# Mutating a nanobody against a Streptomyces SCP2 domain-containing protein

The target is an SCP2 domain-containing protein from Streptomyces, or possibly one domain of it.

Target sequence: MAARTHDFRELRKLTEGRSAEEVEAAAVEACGGVDEVLDAVFTAYRDAFDPQRAGDAQGEFQFDVTTSAGTRQYTVAVGEGRCEARRGPGAPATAVTTVGLGNLLLMAAGEVTGFRLYGKKLLTTEGDLTAAIGFKDWFVFG

Starting nanobody, numbered sequentially along the chain: QVQLQESGGGLVQAGGSLRLSCAASGSIPDDLDMGWYRQAPGKQREFVAISNVEVTFLAGSVKGRFTISRDNAKNTVYLQMNSLEPEDTAVYYCNVYLGIVNYWGQGTQVTVSA

Structure prediction before any mutation:
Amino acid sequence: MAARTHDFRELRKLTEGRSAEEVEAAAVEACGGVDEVLDAVFTAYRDAFDPQRAGDAQGEFQFDVTTSAGTRQYTVAVGEGRCEARRGPGAPATAVTTVGLGNLLLMAAGEVTGFRLYGKKLLTTEGDLTAAIGFKDWFVFG
Amino acid sequence: QVQLQESGGGLVQAGGSLRLSCAASGSIPDDLDMGWYRQAPGKQREFVAISNVEVTFLAGSVKGRFTISRDNAKNTVYLQMNSLEPEDTAVYYCNVYLGIVNYWGQGTQVTVSA
């Protein structure tokens, strides 16, 4: 629980006052590559999962993250009070969200909501959009 | 820092309508995600609708019967509920997201009788 707070504090230092492009560049430099950044982000999501908030929720939430080095797929799987994060597509995906790495980091840091990005067409979702909107409520980010 | 005040709940017969209001006050940013959730007795809280200045979205179970609108000058969101069914009986909660912080109202009871 305390470790989840520390994970997001470092992210906020990196995102503060920066554009999505600047955030991506800074994160890649700090972590050594887009894959290292993404592994860290999705590990932080997994670790922020709160089973009491999620209740009976279940699903496979696929993220197609566009980066300067190409698109990467990650899936956050939720069910039976558990959360797993893995590389690769959902099996099958409840929802597929497409978002840029910089905007994903801004969203994880709390600088912007996913719904705001959706309204600006900087984030798109296919599949069960109601489930995708509810997804954020299952995590404690800070 | 942010306070929410809901109103408009009550008792209505099936097929009737109600309009809920939620006013946000305090430190309010320019572009605010405001929404509605509901919780029936013994059930988990479920998403109903969300709005910001760009877009609105309603859950499939209420699409076509409910609409969400807002008055940006008053930082107020409205939920117009038409063709109400007994299954819509619940406490309706307004919420606001400011970054990662989620603010909730006290809730307003909606009861739909057969």
């Amino acid at each position: 629980m305390a470790a989840r707070t520390h994970d997001f504090r470092e992210l906020r230092k990196l995102t503060e006052g920066r554009s999505a492009e600047e955030v991506e560049a800074a994160a890649v430099e700090a972590c050594g590559g887009v894959d290292e950044v993404l592994d860290a982000v999705f590990t932080a999501y997994r670790d922020a999962f709160d089973p009491q908030r999620a209740g009976d929720a279940q699903g496979e939430f696929q993220f197609d993250v566009t980066t300067s080095a190409g698109t990467r797929q990650y899936t956050v799987a939720v069910g039976e009070g558990r959360c797993e994060a893995r590389r690769g597509p959902g099996a099958p995906a409840t929802a597929v969200t497409t978002v840029g790495l910089g905007n994903l980091l801004l969203m994880a840091a709390g600088e912007v909501t996913g719904f705001r990005l959706y309204g600006k067409k900087l984030l798109t979702t296919e599949g069960d959009l109601t489930a995708a909107i509810g997804f954020k409520d299952w995590f404690v980010f800070g | 820092q942010v306070q929410l005040q809901e109103s408009g709940g009550g008792l209505v017969q099936a097929g009737g309508s109600l309009r809920l209001s939620c006013a946000a006050s305090g430190s309010i940013p320019d572009d605010l995600d405001m929404g509605w959730y509901r919780q029936a007795p013994g059930k988990q809280r479920e998403f109903v609708a969300i709005s910001n200045v760009e877009v609105t979205f309603l859950a499939g179970s209420v699409k076509g019967r409910f609409t969400i609108s807002r008055d940006n000058a008053k930082n107020t969101v409205y939920l117009q509920m038409n063709s109400l069914e007994p299954e819509d009986t619940a406490v309706y909660y307004c919420n606001v997201y400011l970054g990662i912080v989620n603010y909730w109202g006290q809730g307003t009871q909606v009861t739909v009788s057969a």

All structures and binding effects here are computed estimates, which only experiments could confirm.

## Candidate 1

Q: Is D33L+G99A a good idea or a bad idea for predicted binding?

A: A bad idea; predicted binding drops sharply. In the parent, the best design so far, CDR1 residue D33 hydrogen-bonds to target T113 and rests against target F115, while G99 in CDR3 only grazes the target. The candidate cannot be placed reliably. Leucine cannot make that hydrogen bond, but either mutation could be responsible.

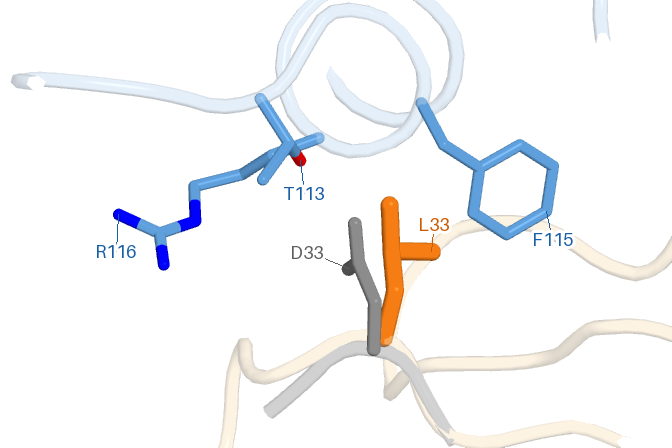
D33L laid onto the parent's pose near target T113, F115 and R116, with the old side chain gray, the new one orange and target residues blue. Here and below, any dashes link polar atoms that lie close in one sampled model; the text follows the consensus of the predictions, so the two can differ.

## Candidate 2

Q: In short, what is the expected effect of S51Y+F57L on binding?

A: It is expected to diminish binding. In CDR2, position 51 hardly reaches target F115 as serine or tyrosine. The F57 ring spans target F115, L129, T130 and I133, whereas leucine retains only F115 and L129. Reduced coverage of this largely nonpolar patch may outweigh new contacts elsewhere with target K136 and R116, though S51Y could also contribute.

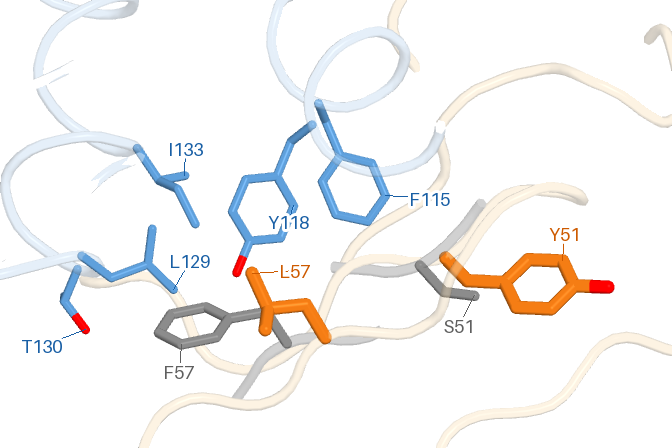
F57L and S51Y with target F115, Y118, L129, T130 and I133.

## Candidate 3

Q: Does predicted binding rise after D33N+Y97L?

A: No, it falls steeply, and no dependable complex emerges. In the parent, Y97 in CDR3 lies against target K136 and hydrogen-bonds to target D137. Leucine lacks the hydroxyl for such a bond, while asparagine keeps the shape of binder D33 but removes its charge. We cannot separate the two effects.

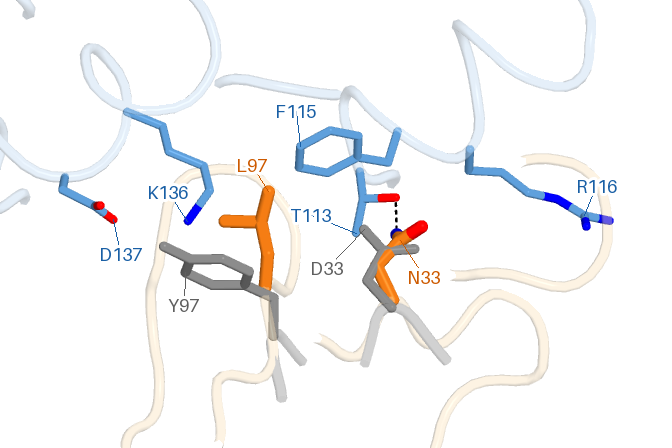
Y97L and D33N with target T113, F115, R116, K136 and D137.

## Candidate 4

Q: In which direction does D33G push predicted binding?

A: Far downward. Glycine removes the side chain that bonds to target T113 and touches target F115, and the binding pose becomes uncertain. This time the mutation stands alone, so we can infer that the modelled interface depends on D33.

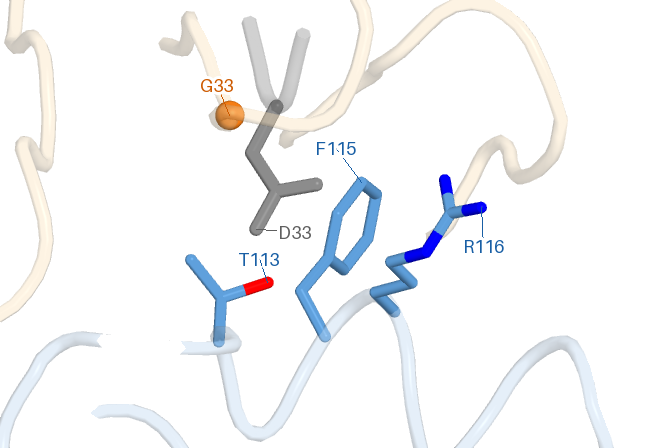
D33G beside target T113, F115 and R116.

## Candidate 5

Q: How is T56V predicted to fare against the target, compared with the parent?

A: About equally, so the parent stays. Threonine and valine are similar in shape, and both merely skim target F115 from this CDR2 position. The hydroxyl apparently adds little.

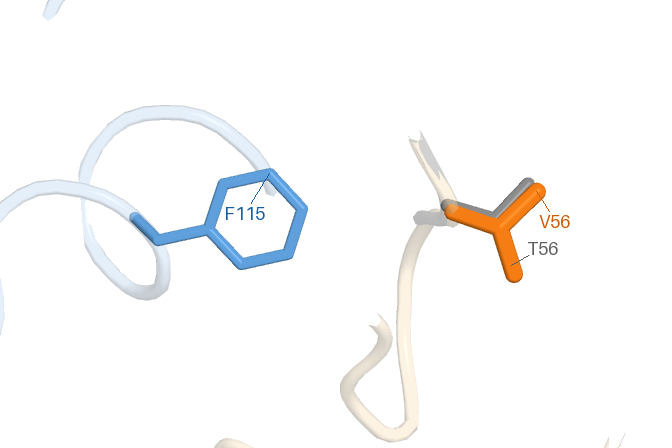
T56V near target F115.

## Candidate 6

Q: Is I50F predicted to bind less well than the parent?

A: Yes, much weaker binding is predicted. I50 in CDR2 sits against target F115, and with phenylalanine there the nanobody finds no convincing placement. Both side chains are hydrophobic, so the likely trouble is a ring too bulky for the space.

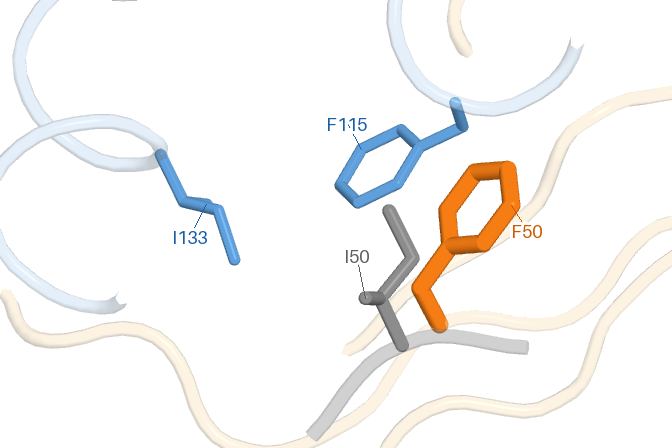
I50F with target F115 and I133.

## Candidate 7

Q: Does E54Y look like a good move or a bad one for predicted binding?

A: A good one; predicted affinity rises. E54 in CDR2 touches target G119 and forms a salt bridge with target K120. Tyrosine gives up the charge pairing but still meets both residues and also reaches R116 on the same helix. Exposed salt bridges compete with water, so covering the helix may be worth more. This candidate becomes the parent.

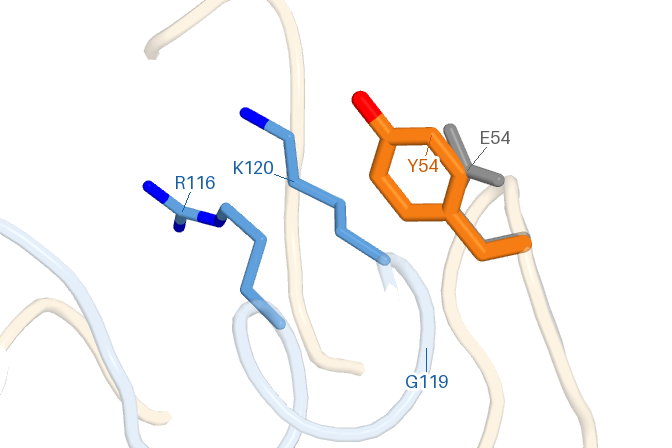
E54Y with target R116, G119 and K120.

## Candidate 8

Q: What is D33M expected to do to binding?

A: It is expected to diminish binding greatly; the complex can no longer be modelled with confidence. Methionine offers nonpolar surface for target F115 but is a poor hydrogen-bond partner for target T113. Together with the glycine result, this suggests the site needs aspartate's compact, polar character.

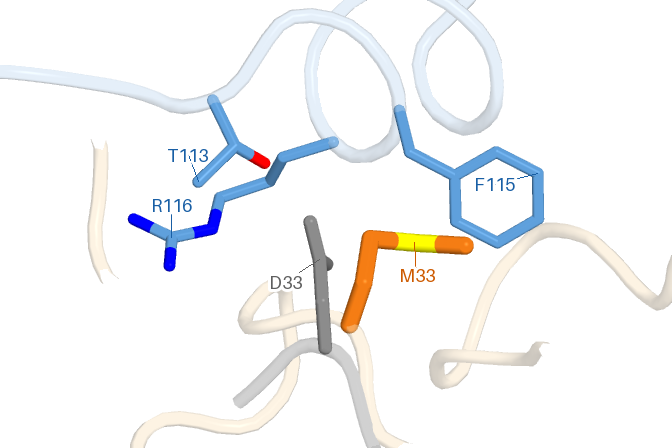
D33M laid onto the parent's pose beside target T113, F115 and R116.

## Candidate 9

Q: Does computed binding go up with N52W?

A: No, it goes a long way down. In the current parent, N52 in CDR2 nestles against target F115 and hydrogen-bonds to its backbone. The tryptophan candidate has no trustworthy pose, probably because so large a ring cannot fit where a small amide approaches the main chain.

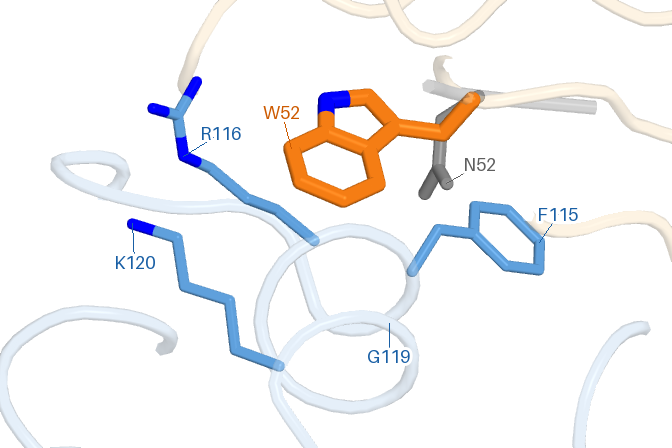
N52W with target F115, R116, G119 and K120.

## Candidate 10

Q: Which way does F57Y+G99L move predicted binding?

A: Upward. Y57 preserves the ring's contacts with target F115, L129, T130 and I133, and adds hydrogen bonding to both the side chain and backbone of T130. Binder L99 only brushes target G110. The added hydroxyl is the more plausible cause, although neither mutation is tested alone. Both pass into the new parent.

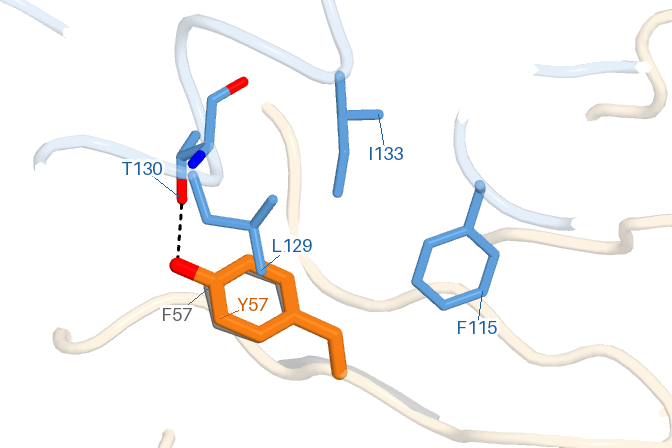
F57Y with target F115, L129, T130 and I133.

## Candidate 11

Q: How does V55D compare with the parent in predicted binding?

A: It fares worse. V55 in CDR2 fits against target F115, Y118 and G119, while aspartate holds on to F115 alone. A carboxylate is probably unwelcome on this nonpolar surface, and a hydrogen bond gained between framework Y37 and target D137 does not make up the loss.

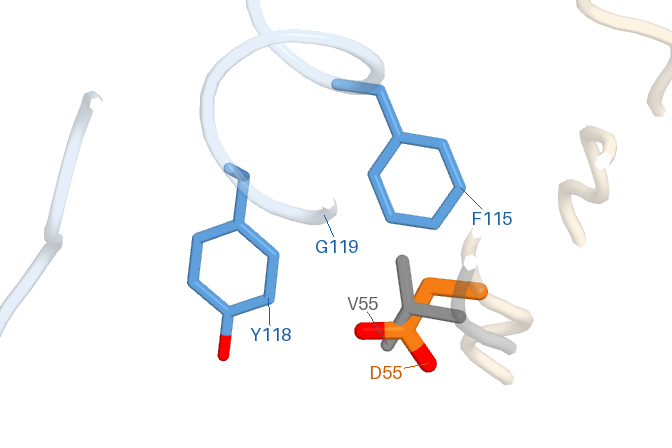
V55D with target F115, Y118 and G119.

## Candidate 12

Q: Is weaker binding expected from Y97Q?

A: Yes, weaker binding is expected. By now, binder Y97 leans on target K136 without its earlier bond to D137. Glutamine keeps that contact, hydrogen-bonds to K136 and reaches target T113, while binder I100 moves closer to target G110. These gains do not explain the decline; perhaps a rigid ring supports the lysine or CDR3 better than a flexible chain.

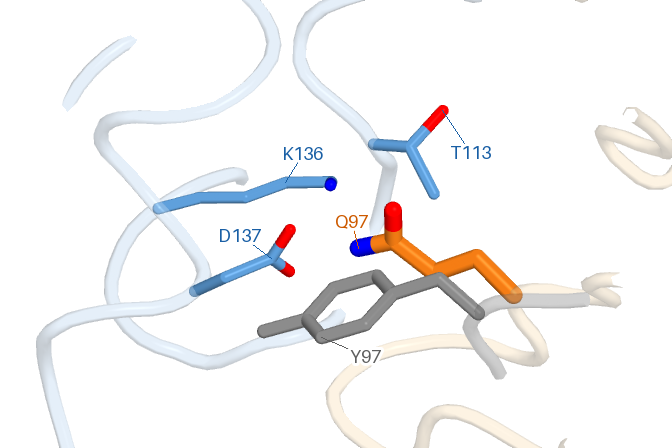
Y97Q with target T113, K136 and D137.

## Candidate 13

Q: Is Y54L good or bad for predicted binding?

A: Neither, really; it holds steady, and Y54 stays. Leucine still covers target G119 and K120 but loses R116, and binder V55 slips away from target Y118. So neither an aromatic ring nor the R116 contact seems essential to the earlier gain at position 54.

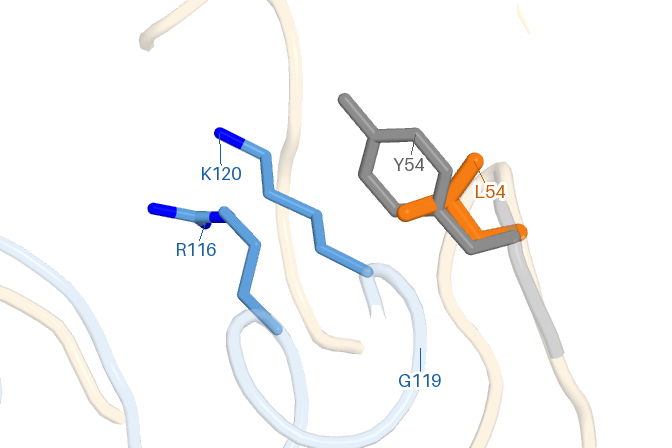
Y54L with target R116, G119 and K120.

## Candidate 14

Q: Briefly, what effect on binding is expected from I100N?

A: It is expected to enhance binding. In this parent, I100 in CDR3 is only loosely in touch with target R12, A109, G110 and F141. Asparagine settles against F141 and hydrogen-bonds to the backbone of target A108, near the end of a helix, where carbonyls are often free. A closer fit may explain the gain, and N100 is carried forward.

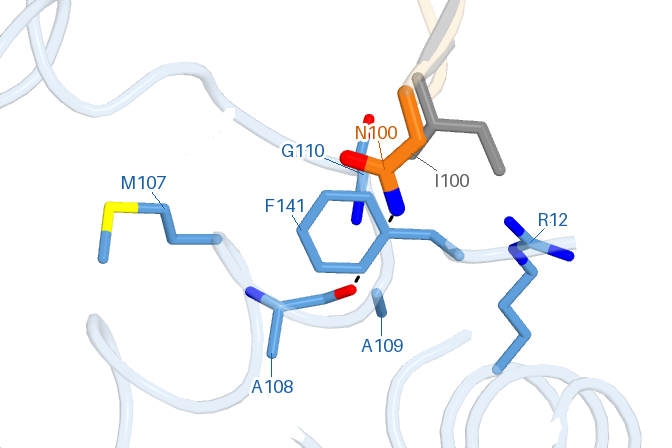
I100N with target R12, M107, A108, A109, G110 and F141.

## Candidate 15

Q: Does S51T raise predicted binding?

A: No, it stays flat, and S51 is kept. Either side chain has only marginal contact with target F115. Neighbouring binder N52 loses its hydrogen bond to the F115 backbone at no clear cost, which suggests that N52W suffers more from bulk than from losing that bond.

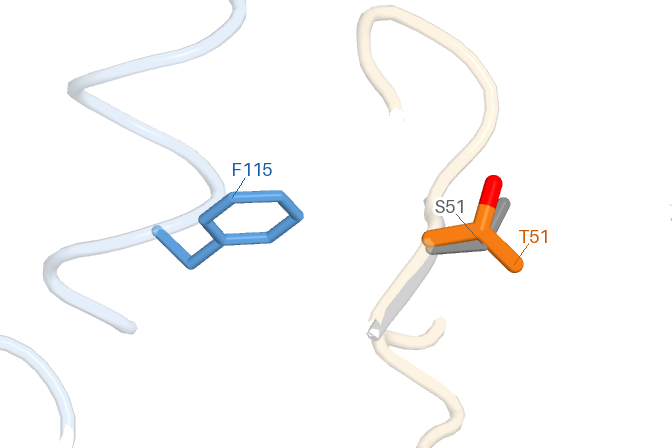
S51T near target F115.

## Candidate 16

Q: Where does L99F push predicted binding?

A: Nowhere; it stays put, and so does the parent. Binder L99 grazes target R12 and G110, and phenylalanine grazes only G110, although binder N100 gains contact with that glycine. Position 99 seems too peripheral for a larger side chain to pay off.

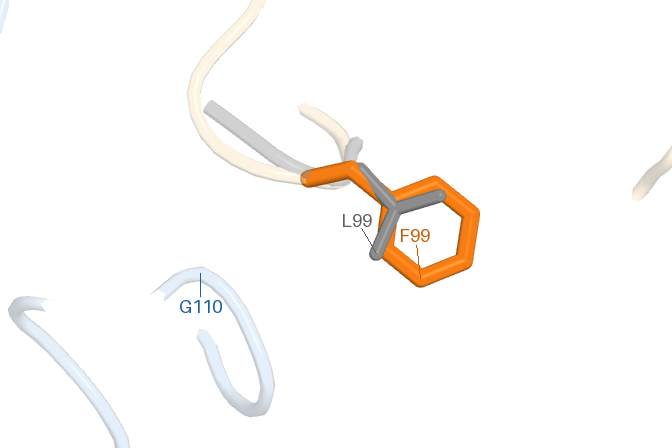
L99F near target G110.

## Candidate 17

Q: How is I50V+Y54F predicted to fare beside the parent?

A: It fares worse. Binder V50 still meets target F115, and binder F54 still meets target R116, G119 and K120. Contacts are even gained with target D137, T113 and G110, so the contact pattern does not account for the result. Since leucine at 54 manages without a hydroxyl, a looser fit from the shorter valine is a reasonable but unproven suspect.

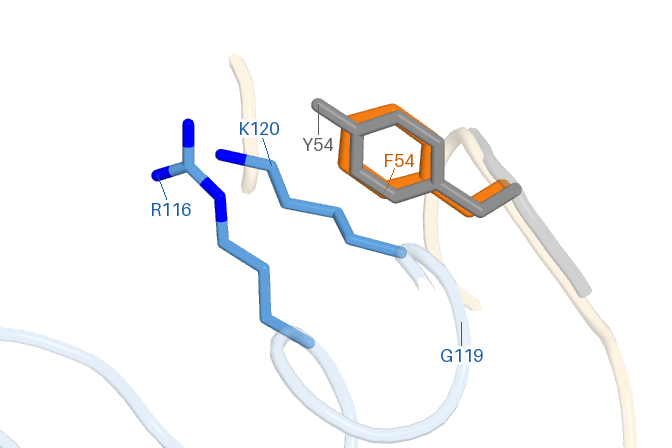
Y54F with target R116, G119 and K120.

## Candidate 18

Q: Is Y54D+N100L predicted to bind less well than the parent?

A: No, comparable binding is expected, and the parent is retained. Binder D54 loses target R116 but touches G119 and forms a salt bridge with K120. Binder L100 exchanges the bond to target A108 for contact with A109 and G110, while keeping F141. Each mutation may be neutral, or one may offset the other. Neither an uncharged residue at 54 nor a hydrogen bond from 100 appears indispensable.

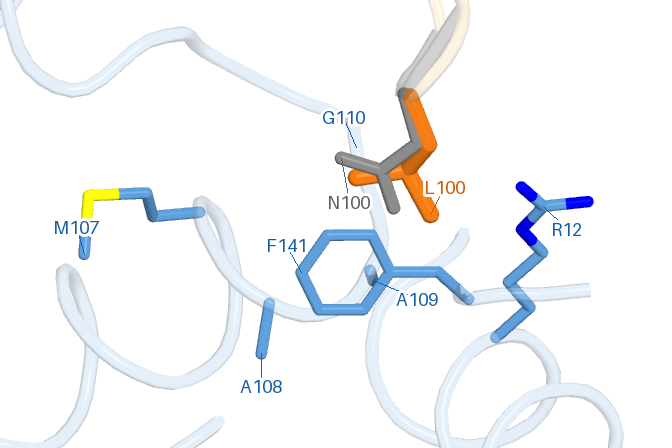
N100L with target R12, M107, A108, A109, G110 and F141.

## What this target wants from a binder

The best design is candidate 14, which carries E54Y+F57Y+G99L+I100N. It is predicted to bind far better than the starting nanobody, and its interface is modelled with confidence.

Final sequence: QVQLQESGGGLVQAGGSLRLSCAASGSIPDDLDMGWYRQAPGKQREFVAISNVYVTYLAGSVKGRFTISRDNAKNTVYLQMNSLEPEDTAVYYCNVYLLNVNYWGQGTQVTVSA

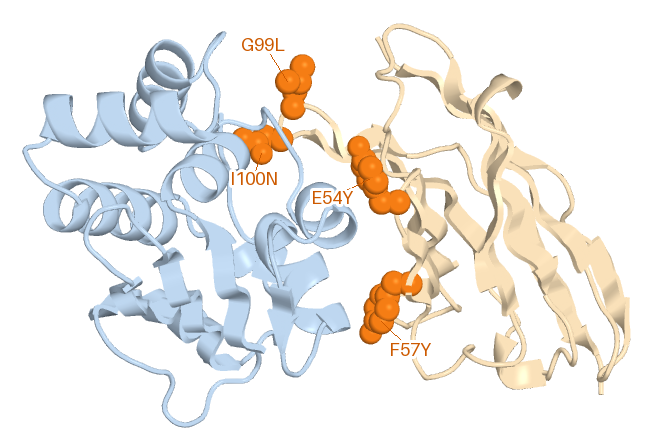
The whole final complex, with the target pale blue, the binder pale orange and side chains that differ from the start as orange spheres.

The predictions favor a close fit around target F115, supplied by binder D33, I50, N52, V55 and Y57. Aspartate is preferred at 33, where it bonds to target T113; every candidate that replaces it loses a reliable pose. Positions 50 and 55 suit branched hydrophobic side chains, and 52 a small amide. At 57, the favored tyrosine covers target L129 and I133 while hydrogen-bonding to T130, though its benefit is seen only together with G99L.

Around this core, the predictions favor tyrosine or leucine over glutamate at binder position 54, against target G119 and K120. They prefer tyrosine to glutamine at 97, beside target K136, and asparagine to isoleucine at 100, near target A108 and F141. Binder D31 also forms a salt bridge with target R116, F47 meets target T130 and I133, and N102 bonds to target D137, but no mutation tests their importance.

The models argue against replacing binder D33, crowding positions 50 or 52 with large rings, or putting a negative charge at 55. Shortening the side chain at 50 or 57 is also suspect, on evidence from paired mutations. The peripheral swaps S51T, T56V and L99F offer little, and added contacts alone do not guarantee better predicted binding.